Client: What is the target, and how does the starting design sit on it?

Consultant: The target is a cupin domain-containing protein from Actinomycetota, possibly just one domain of it. The binder is a 93-residue minibinder. All structures and outcomes here are computed from modelled interfaces, not measured.

Client: These are the sequences.

Target: MRDNGPNPNAFDIEDATIANSNYRTTVWTGKYLQVTLMSIPPGQSIGLEVHPETDQFLRVDAGEGRCVMGPAEDQLNFSQEVSDGWAIQVPAGIWHDVLNTGDEPLKLYAVYAPVHHAQGIVHPTFEDSERDEEAGTDVPPAWTVQPH

Starting binder: GKKLTPKERAKRAKDVEMMRTQQARMKKLYAENKDYFAKHPKTKKKALDFLKSVEKDIKASPKMGAKELALAAAKHFIGFVMIQNQVKKDKAQ

This is the structural model for those sequences.
């Protein structure tokens, strides 16, 4: 699926999320929010991280996982098993990770507000995501609204 | 305390098994990558500290509360993934 944002769009997000085999790809980049799809291999995770100024919504559409959150990297104090149909809300400034604790790919979609990734980015693997981050090429488009 | 329900016992068993799985994964990663770890002493220290920490938590697990056990299981899952990712990244360079 190609990211044609910010044009009007509608699609079956559950089908798209389940069909996605990329670690991460964007599917719609708007002025204020961005929608991505993720596929996390068994025994892997999104990666422990924090977004100081971004709220994140995630929805699980296939697989078994566990989300963790906390006020600091070494102070995770929230843990919840998640599976098909679960929603996860990560407030700005909260450390978090989503673990694939099952034997099948964990399929999620995520909404970032504001926009967090480059429009149209495709990361087949976690390592591709890290490579783009280190290169500084995975940045939101200049036309998106960002906090000061 | 009180006697655990079957559901509570199953959830605790799942969390302990999660820790044992990461322990086994780390032992395998370390054994299969001895040359890498010899060349990367900081990551080697993290892997060995992980093995000590996960064994300690597995042994302590009967005395942990349910929330404490779930968070310990998640911590070790994350710890293994972080070390595995560091090994992959270093080898790709």
């Amino acid at each position: 699926m190609r990211d044609n944002g910010p044009n009007p769009n509608a699609f079956d997000i559950e089908d798209a999320t389940i069909a996605n085999s990329n670690y991460r790809t964007t599917v719609w980049t708007g002025k204020y929010l961005q929608v991505t799809l993720m596929s996390i291999p068994p025994g892997q995770s999104i990666g422990l991280e924090v977004h100081p100024e971004t709220d994140q919504f995630l929805r699980v559409d296939a697989g078994e996982g566990r989300c963790v959150m906390g006020p600091a990297e070494d102070q995770l104090n929230f843990s919840q098993e998640v599976s098909d149909g679960w929603a996860i809300q990560v407030p700005a400034g909260i450390w978090h990770d989503v673990l694939n604790t099952g034997d099948e790919p964990l399929k999620l979609y995520a909404v970032y507000a504001p926009v967090h990734h480059a429009q149209g980015i495709v990361h087949p693997t976690f390592e591709d995501s890290e490579r783009d981050e280190e290169a500084g090429t995975d940045v939101p488009p200049a036309w998106t609204v960002q906090p000061h | 305390g009180k006697k655990l329900t079957p559901k509570e016992r199953a959830k605790r068993a799942k969390d302990v098994e999660m820790m044992r799985t990461q322990q086994a994964r780390m032992k395998k990663l370390y054994a299969e990558n001895k040359d890498y770890f010899a060349k990367h002493p900081k990551t080697k220290k993290k892997a060995l500290d992980f093995l000590k920490s996960v064994e300690k938590d597995i042994k302590a697990s009967p005395k942990m509360g349910a929330k404490e056990l779930a968070l310990a299981a998640a911590k070790h899952f994350i710890g293994f993934v972080m070390i595995q990712n560091q090994v992959k990244k270093d080898k790709a360079q």

Consultant: Helix 4 of the binder supplies most of the interface. Its F77 lies against the target's G43, Q44 and L99 to T101, while I78 meets L48 and L99. Farther along, N85 touches target F126, and K88 and K89 pair with E127 and E134. From helix 1, K11 and D15 form salt bridges with target E81 and R66. This design is our reference until a trial improves on it.

Client: What does K75→Q do in the binder?

Consultant: The ranking hardly moves. K75, on helix 4, has no steady partner, and glutamine only grazes target L76, so the charge here seems to matter little.

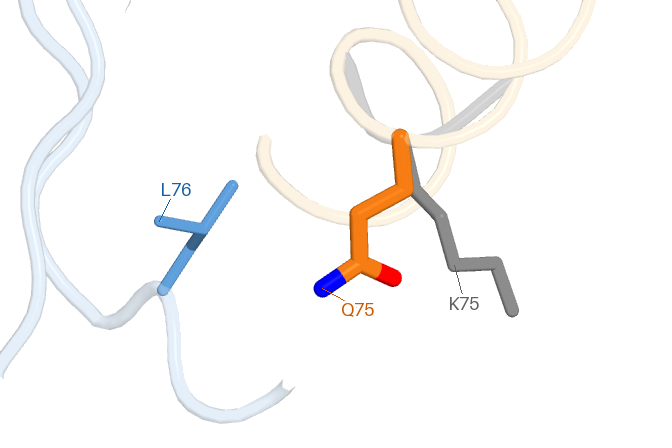
K75→Q near target L76, with the old side chain gray, the new one orange and target residues blue. The close-ups each come from a single predicted structure, whose polar contacts are dashed; the description keeps to bonds found in a majority of the models.

Client: And M18→Q together with F77→L?

Consultant: That ranks far worse. Binder M18 rests on target T101, and F77 spans the patch between G43 and L99. With both replaced, there is no reliable placement of the binder. Losing nonpolar surface is a plausible cause, but the trial cannot separate the mutations.

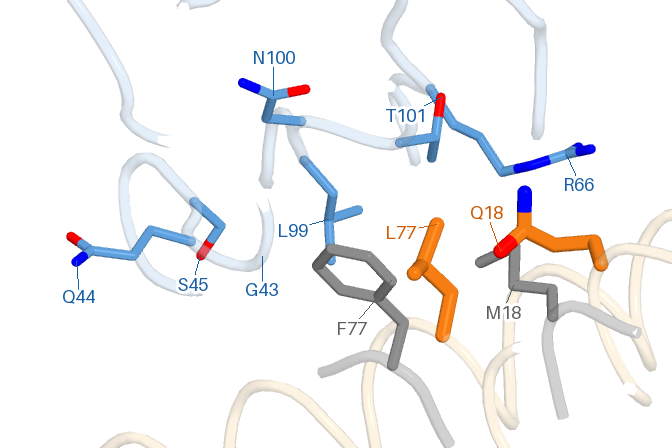
M18→Q and F77→L, with target G43, Q44, L99 and T101.

Client: How about K88→R?

Consultant: It ranks about level. Lysine's salt bridge with target E127 gives way to arginine's light touch on Q44 and E127. That particular bridge may contribute little.

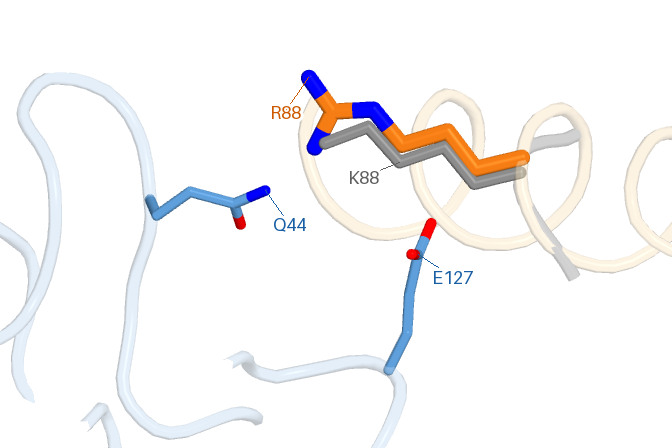
K88→R beside target Q44 and E127.

Client: What happens with A70→R?

Consultant: It is predicted to destabilize the complex. This helix 4 position keeps its backbone hydrogen bond to target R66, and the longer side chain finds no new partner. Placing one positive charge near another probably explains the cost.

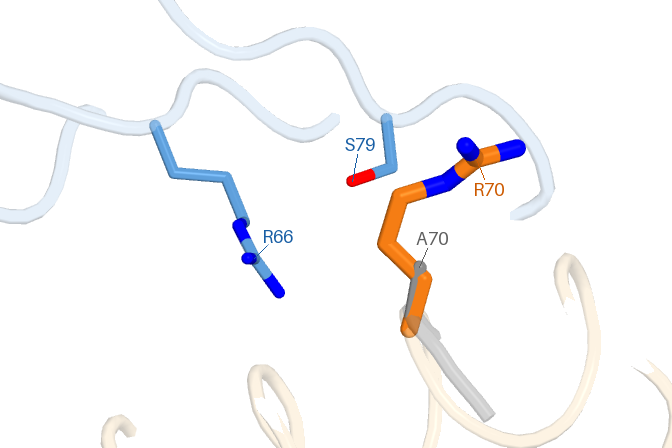
A70→R with target R66 and S79.

Client: Next is R25→K with L71→F.

Consultant: The pair is expected to hurt. On helix 1, R25 hydrogen-bonds to the backbone of target G43, which the shorter lysine scarcely reaches. On helix 4, L71 sits against target N77 and S79, whereas phenylalanine meets L76 instead. Either change could be responsible.

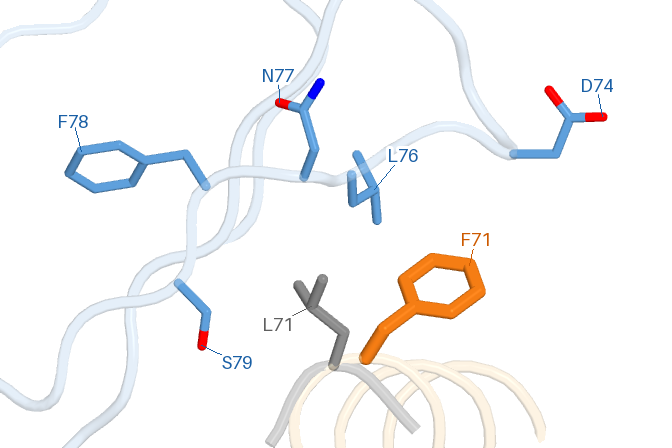
L71→F near target L76, N77 and S79.

Client: What about K11→L?

Consultant: No real change is predicted. Binder K11 is attracted to target E81 but also lies near the positive R66. Leucine gives up both interactions, and the loss and relief may cancel.

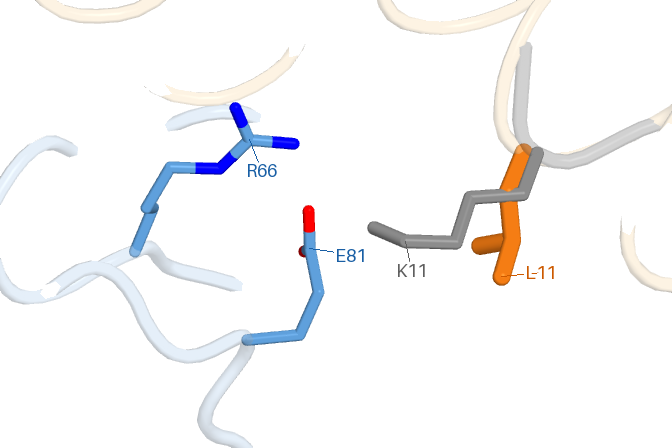
K11→L with target R66 and E81.

Client: How do V81→L and N85→R fare together?

Consultant: They rank better, and this design becomes the reference. Valine only brushes the target's G43 to S45 loop, while the longer leucine settles against Q44 and S45. Arginine keeps asparagine's contact with target F126 and adds hydrogen bonds to the side chain and backbone of S45. Binder F77 loses touch with N100. Extra reach toward the loop probably helps, though this trial credits neither mutation alone.

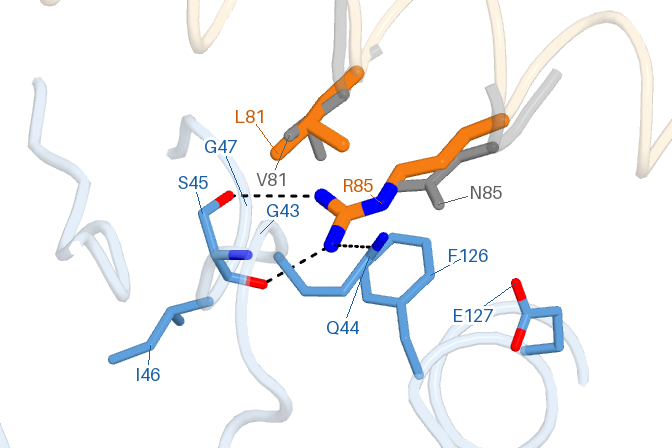
V81→L and N85→R with target Q44, S45 and F126.

Client: From there, what does L81→I do?

Consultant: The ranking is much the same, so leucine stays. Isoleucine covers target Q44 and S45 too, suggesting that either shape fits. Nearby, binder F77 trades Q44 for T101, and R85 drops its bond to the S45 side chain, without evident cost.

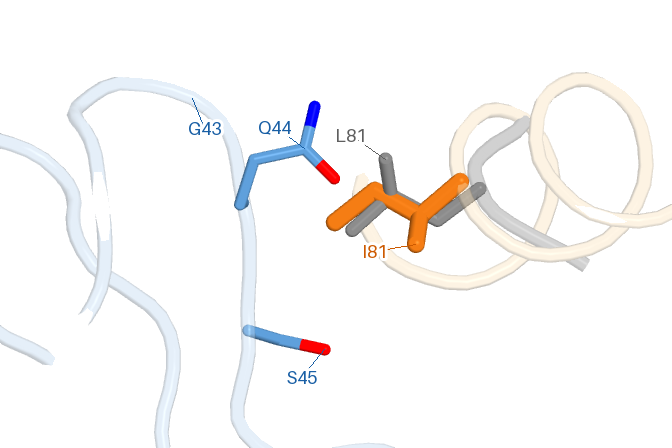
L81→I against target G43, Q44 and S45.

Client: And A74→E?

Consultant: It is expected neither to help nor to hurt. Alanine on helix 4 barely reaches target R66, V68 and L99. Glutamate presses against them, forms a salt bridge with R66 and hydrogen-bonds to S79. However, binder A70 loses its backbone bond to R66, and K14 now sits near that like charge. These costs, or partly burying an acid, may offset the gains.

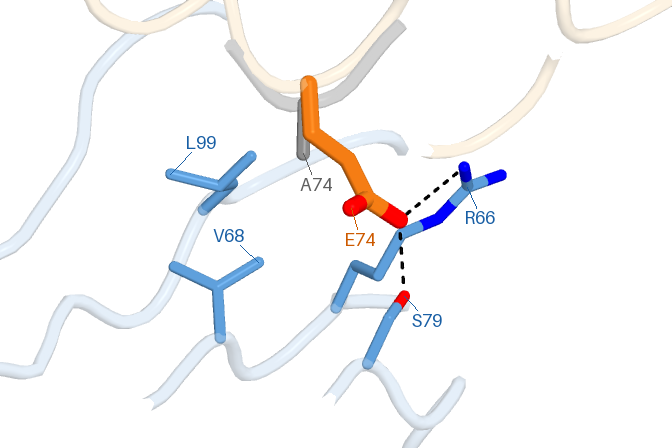
A74→E among target R66, V68, S79 and L99.

Client: What if K11→L is combined with R25→Y?

Consultant: That combination ranks worse. Position 11 only skims target E81 with either residue. Tyrosine loses arginine's bond to the G43 backbone and finds no stable substitute, while binder R85 loses its bond to the S45 side chain. Since K11→L alone is neutral in the starting design, R25→Y is the likelier cause.

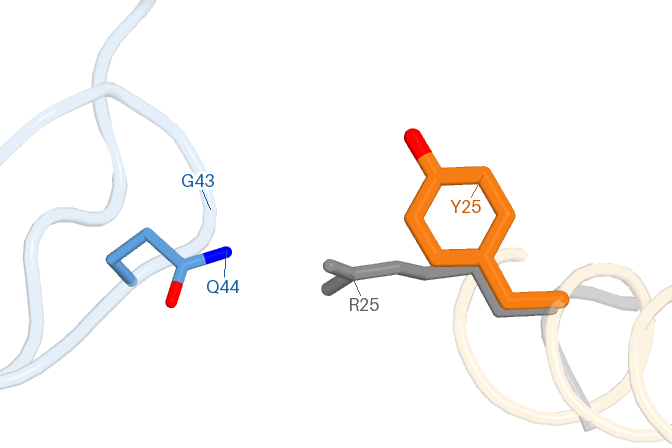
R25→Y near target G43 and Q44.

Client: How does R85→Q do?

Consultant: The mutation is predicted to destabilize the complex. Glutamine still touches target F126, but the hydrogen bonds to S45 disappear. It is shorter and uncharged, and apparently cannot serve both sites as arginine does.

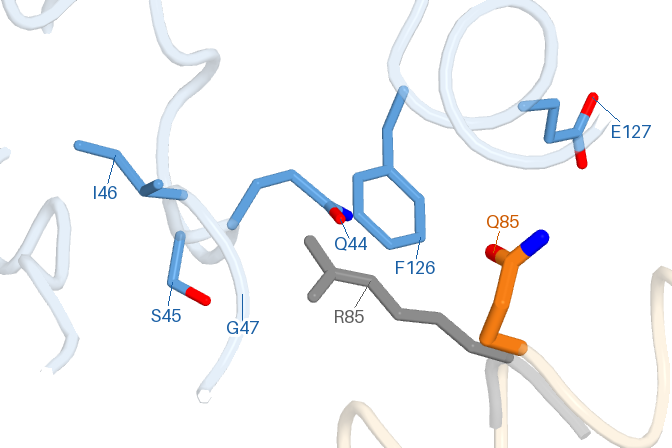
R85→Q with target Q44, S45 and F126.

Client: What comes of L81→Y with K88→H?

Consultant: Together they are expected to hurt. Tyrosine keeps leucine's contacts, hydrogen-bonds to target Q44 and reaches F126, but binder R85 loses its hold on S45. Histidine also gives up the salt bridge with target E127. The ring may crowd R85, though neither mutation is tested alone.

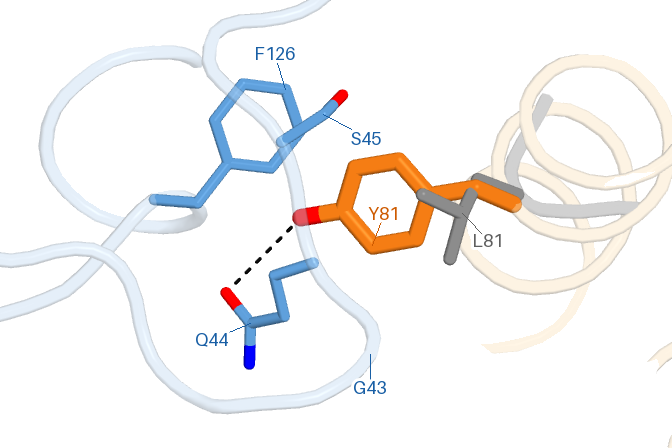
L81→Y with target Q44, S45 and F126.

Client: And D15→P?

Consultant: It ranks worse. The salt bridge from binder D15 to target R66 goes, as does A70's backbone bond to that arginine. Proline also lacks the backbone NH that a helix uses, so distortion of helix 1 could add to the loss.

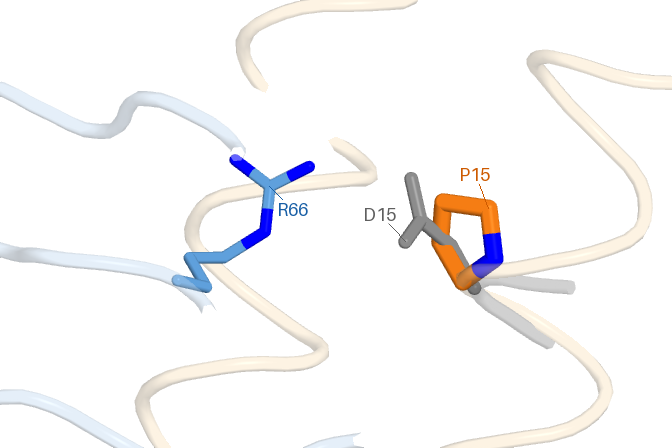
D15→P beside target R66.

Client: What does I78→H do?

Consultant: It is predicted to destabilize the complex severely. Isoleucine fits against target L48 and L99, while histidine keeps only L48, and binder R85 loses its bond to the S45 side chain. A flat, polar ring seems a poor match for these leucines.

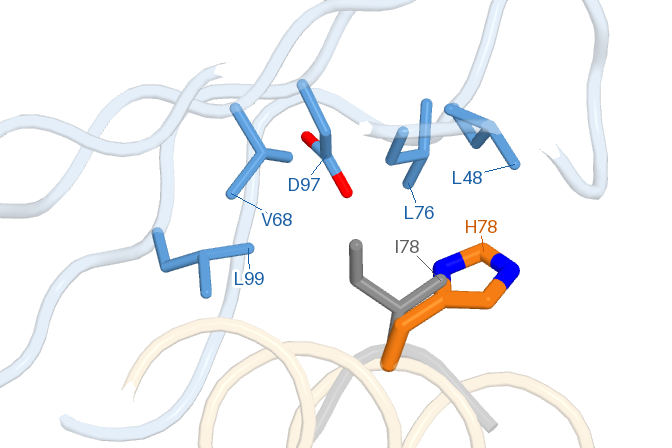
I78→H with target L48, V68 and L99.

Client: How about A70→D?

Consultant: This is expected to help, and it joins L81 and R85 in the reference. Aspartate retains the backbone bond to target R66, then adds side-chain contact, a salt bridge with R66 and a hydrogen bond to S79. Nearby target E81 carries the same charge, but the balance appears favorable. Because arginine here ranks worse, charge matching with R66 is a reasonable explanation.

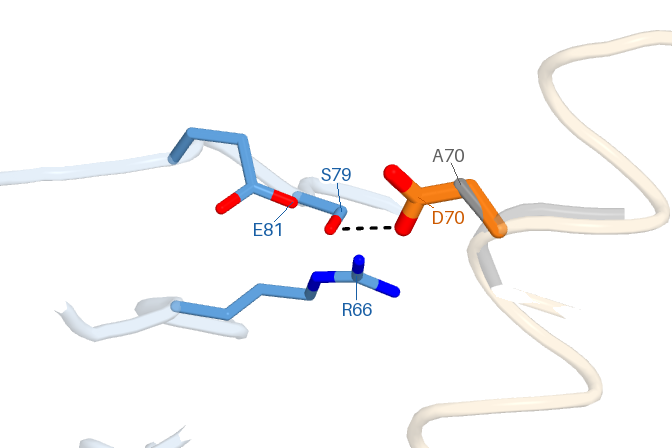
A70→D with target R66, S79 and E81.

Client: What happens with I78→T?

Consultant: The design ranks worse. Threonine keeps target L99 but exchanges L48 for D97, and binder Q84 loses its hydrogen bond to Q44. As with histidine, a more polar side chain touches only one of the leucines, suggesting that this spot needs nonpolar bulk covering both.

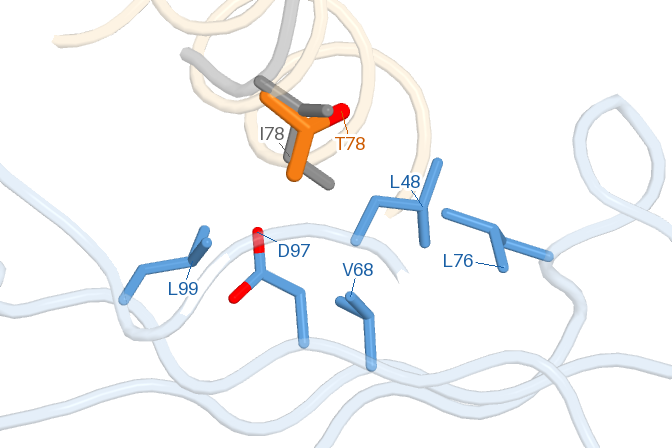
I78→T with target L48, D97 and L99.

Client: And R85→K?

Consultant: It is expected to hurt. In the current reference, arginine hydrogen-bonds to target Q44 and S45. Lysine keeps F126 and gains a salt bridge with E130, but leaves the loop. Binder L81 also loses S45, and Q84 loses its bond to Q44. Positive charge alone seems insufficient, and arginine's broad, hydrogen-donating tip probably matters.

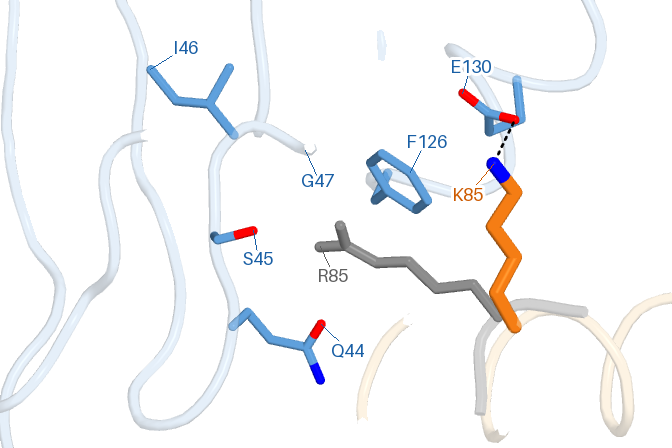
R85→K with target Q44, S45, F126 and E130.

Client: Which design is best overall?

Consultant: The one carrying A70→D, V81→L and N85→R. It ranks far better than the start and has a confidently predicted interface, although whether it really binds is unknown.

Its sequence is: GKKLTPKERAKRAKDVEMMRTQQARMKKLYAENKDYFAKHPKTKKKALDFLKSVEKDIKASPKMGAKELDLAAAKHFIGFLMIQRQVKKDKAQ

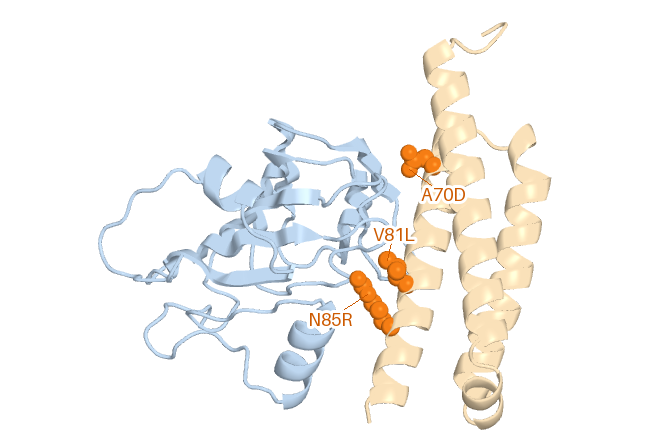
The whole final complex, with the target pale blue, the binder pale orange and side chains that differ from the start as orange spheres.

Client: So what does this target want from a binder?

Consultant: The predictions favor a nonpolar center with well-matched polar groups on either side. In the center, binder I78 covers target L48 and L99, and F77 lies beside it. F77 and M18 are worth retaining, though they are only tested together.

At the target's G43 to S45 loop, the predictions favor arginine at binder position 85, reaching both the loop and F126, with leucine or isoleucine at 81. R25 probably helps through its bond to the G43 backbone. Around target R66, they favor aspartate at binder positions 70 and 15. An acid at 74 brings no net gain, and positions 11, 75 and 88 tolerate the single mutations tried.

They argue against polar residues at 78, arginine at 70, proline at 15, and lysine or glutamine at 85. A large ring at 81 is also suspect, as it may displace R85 from the loop.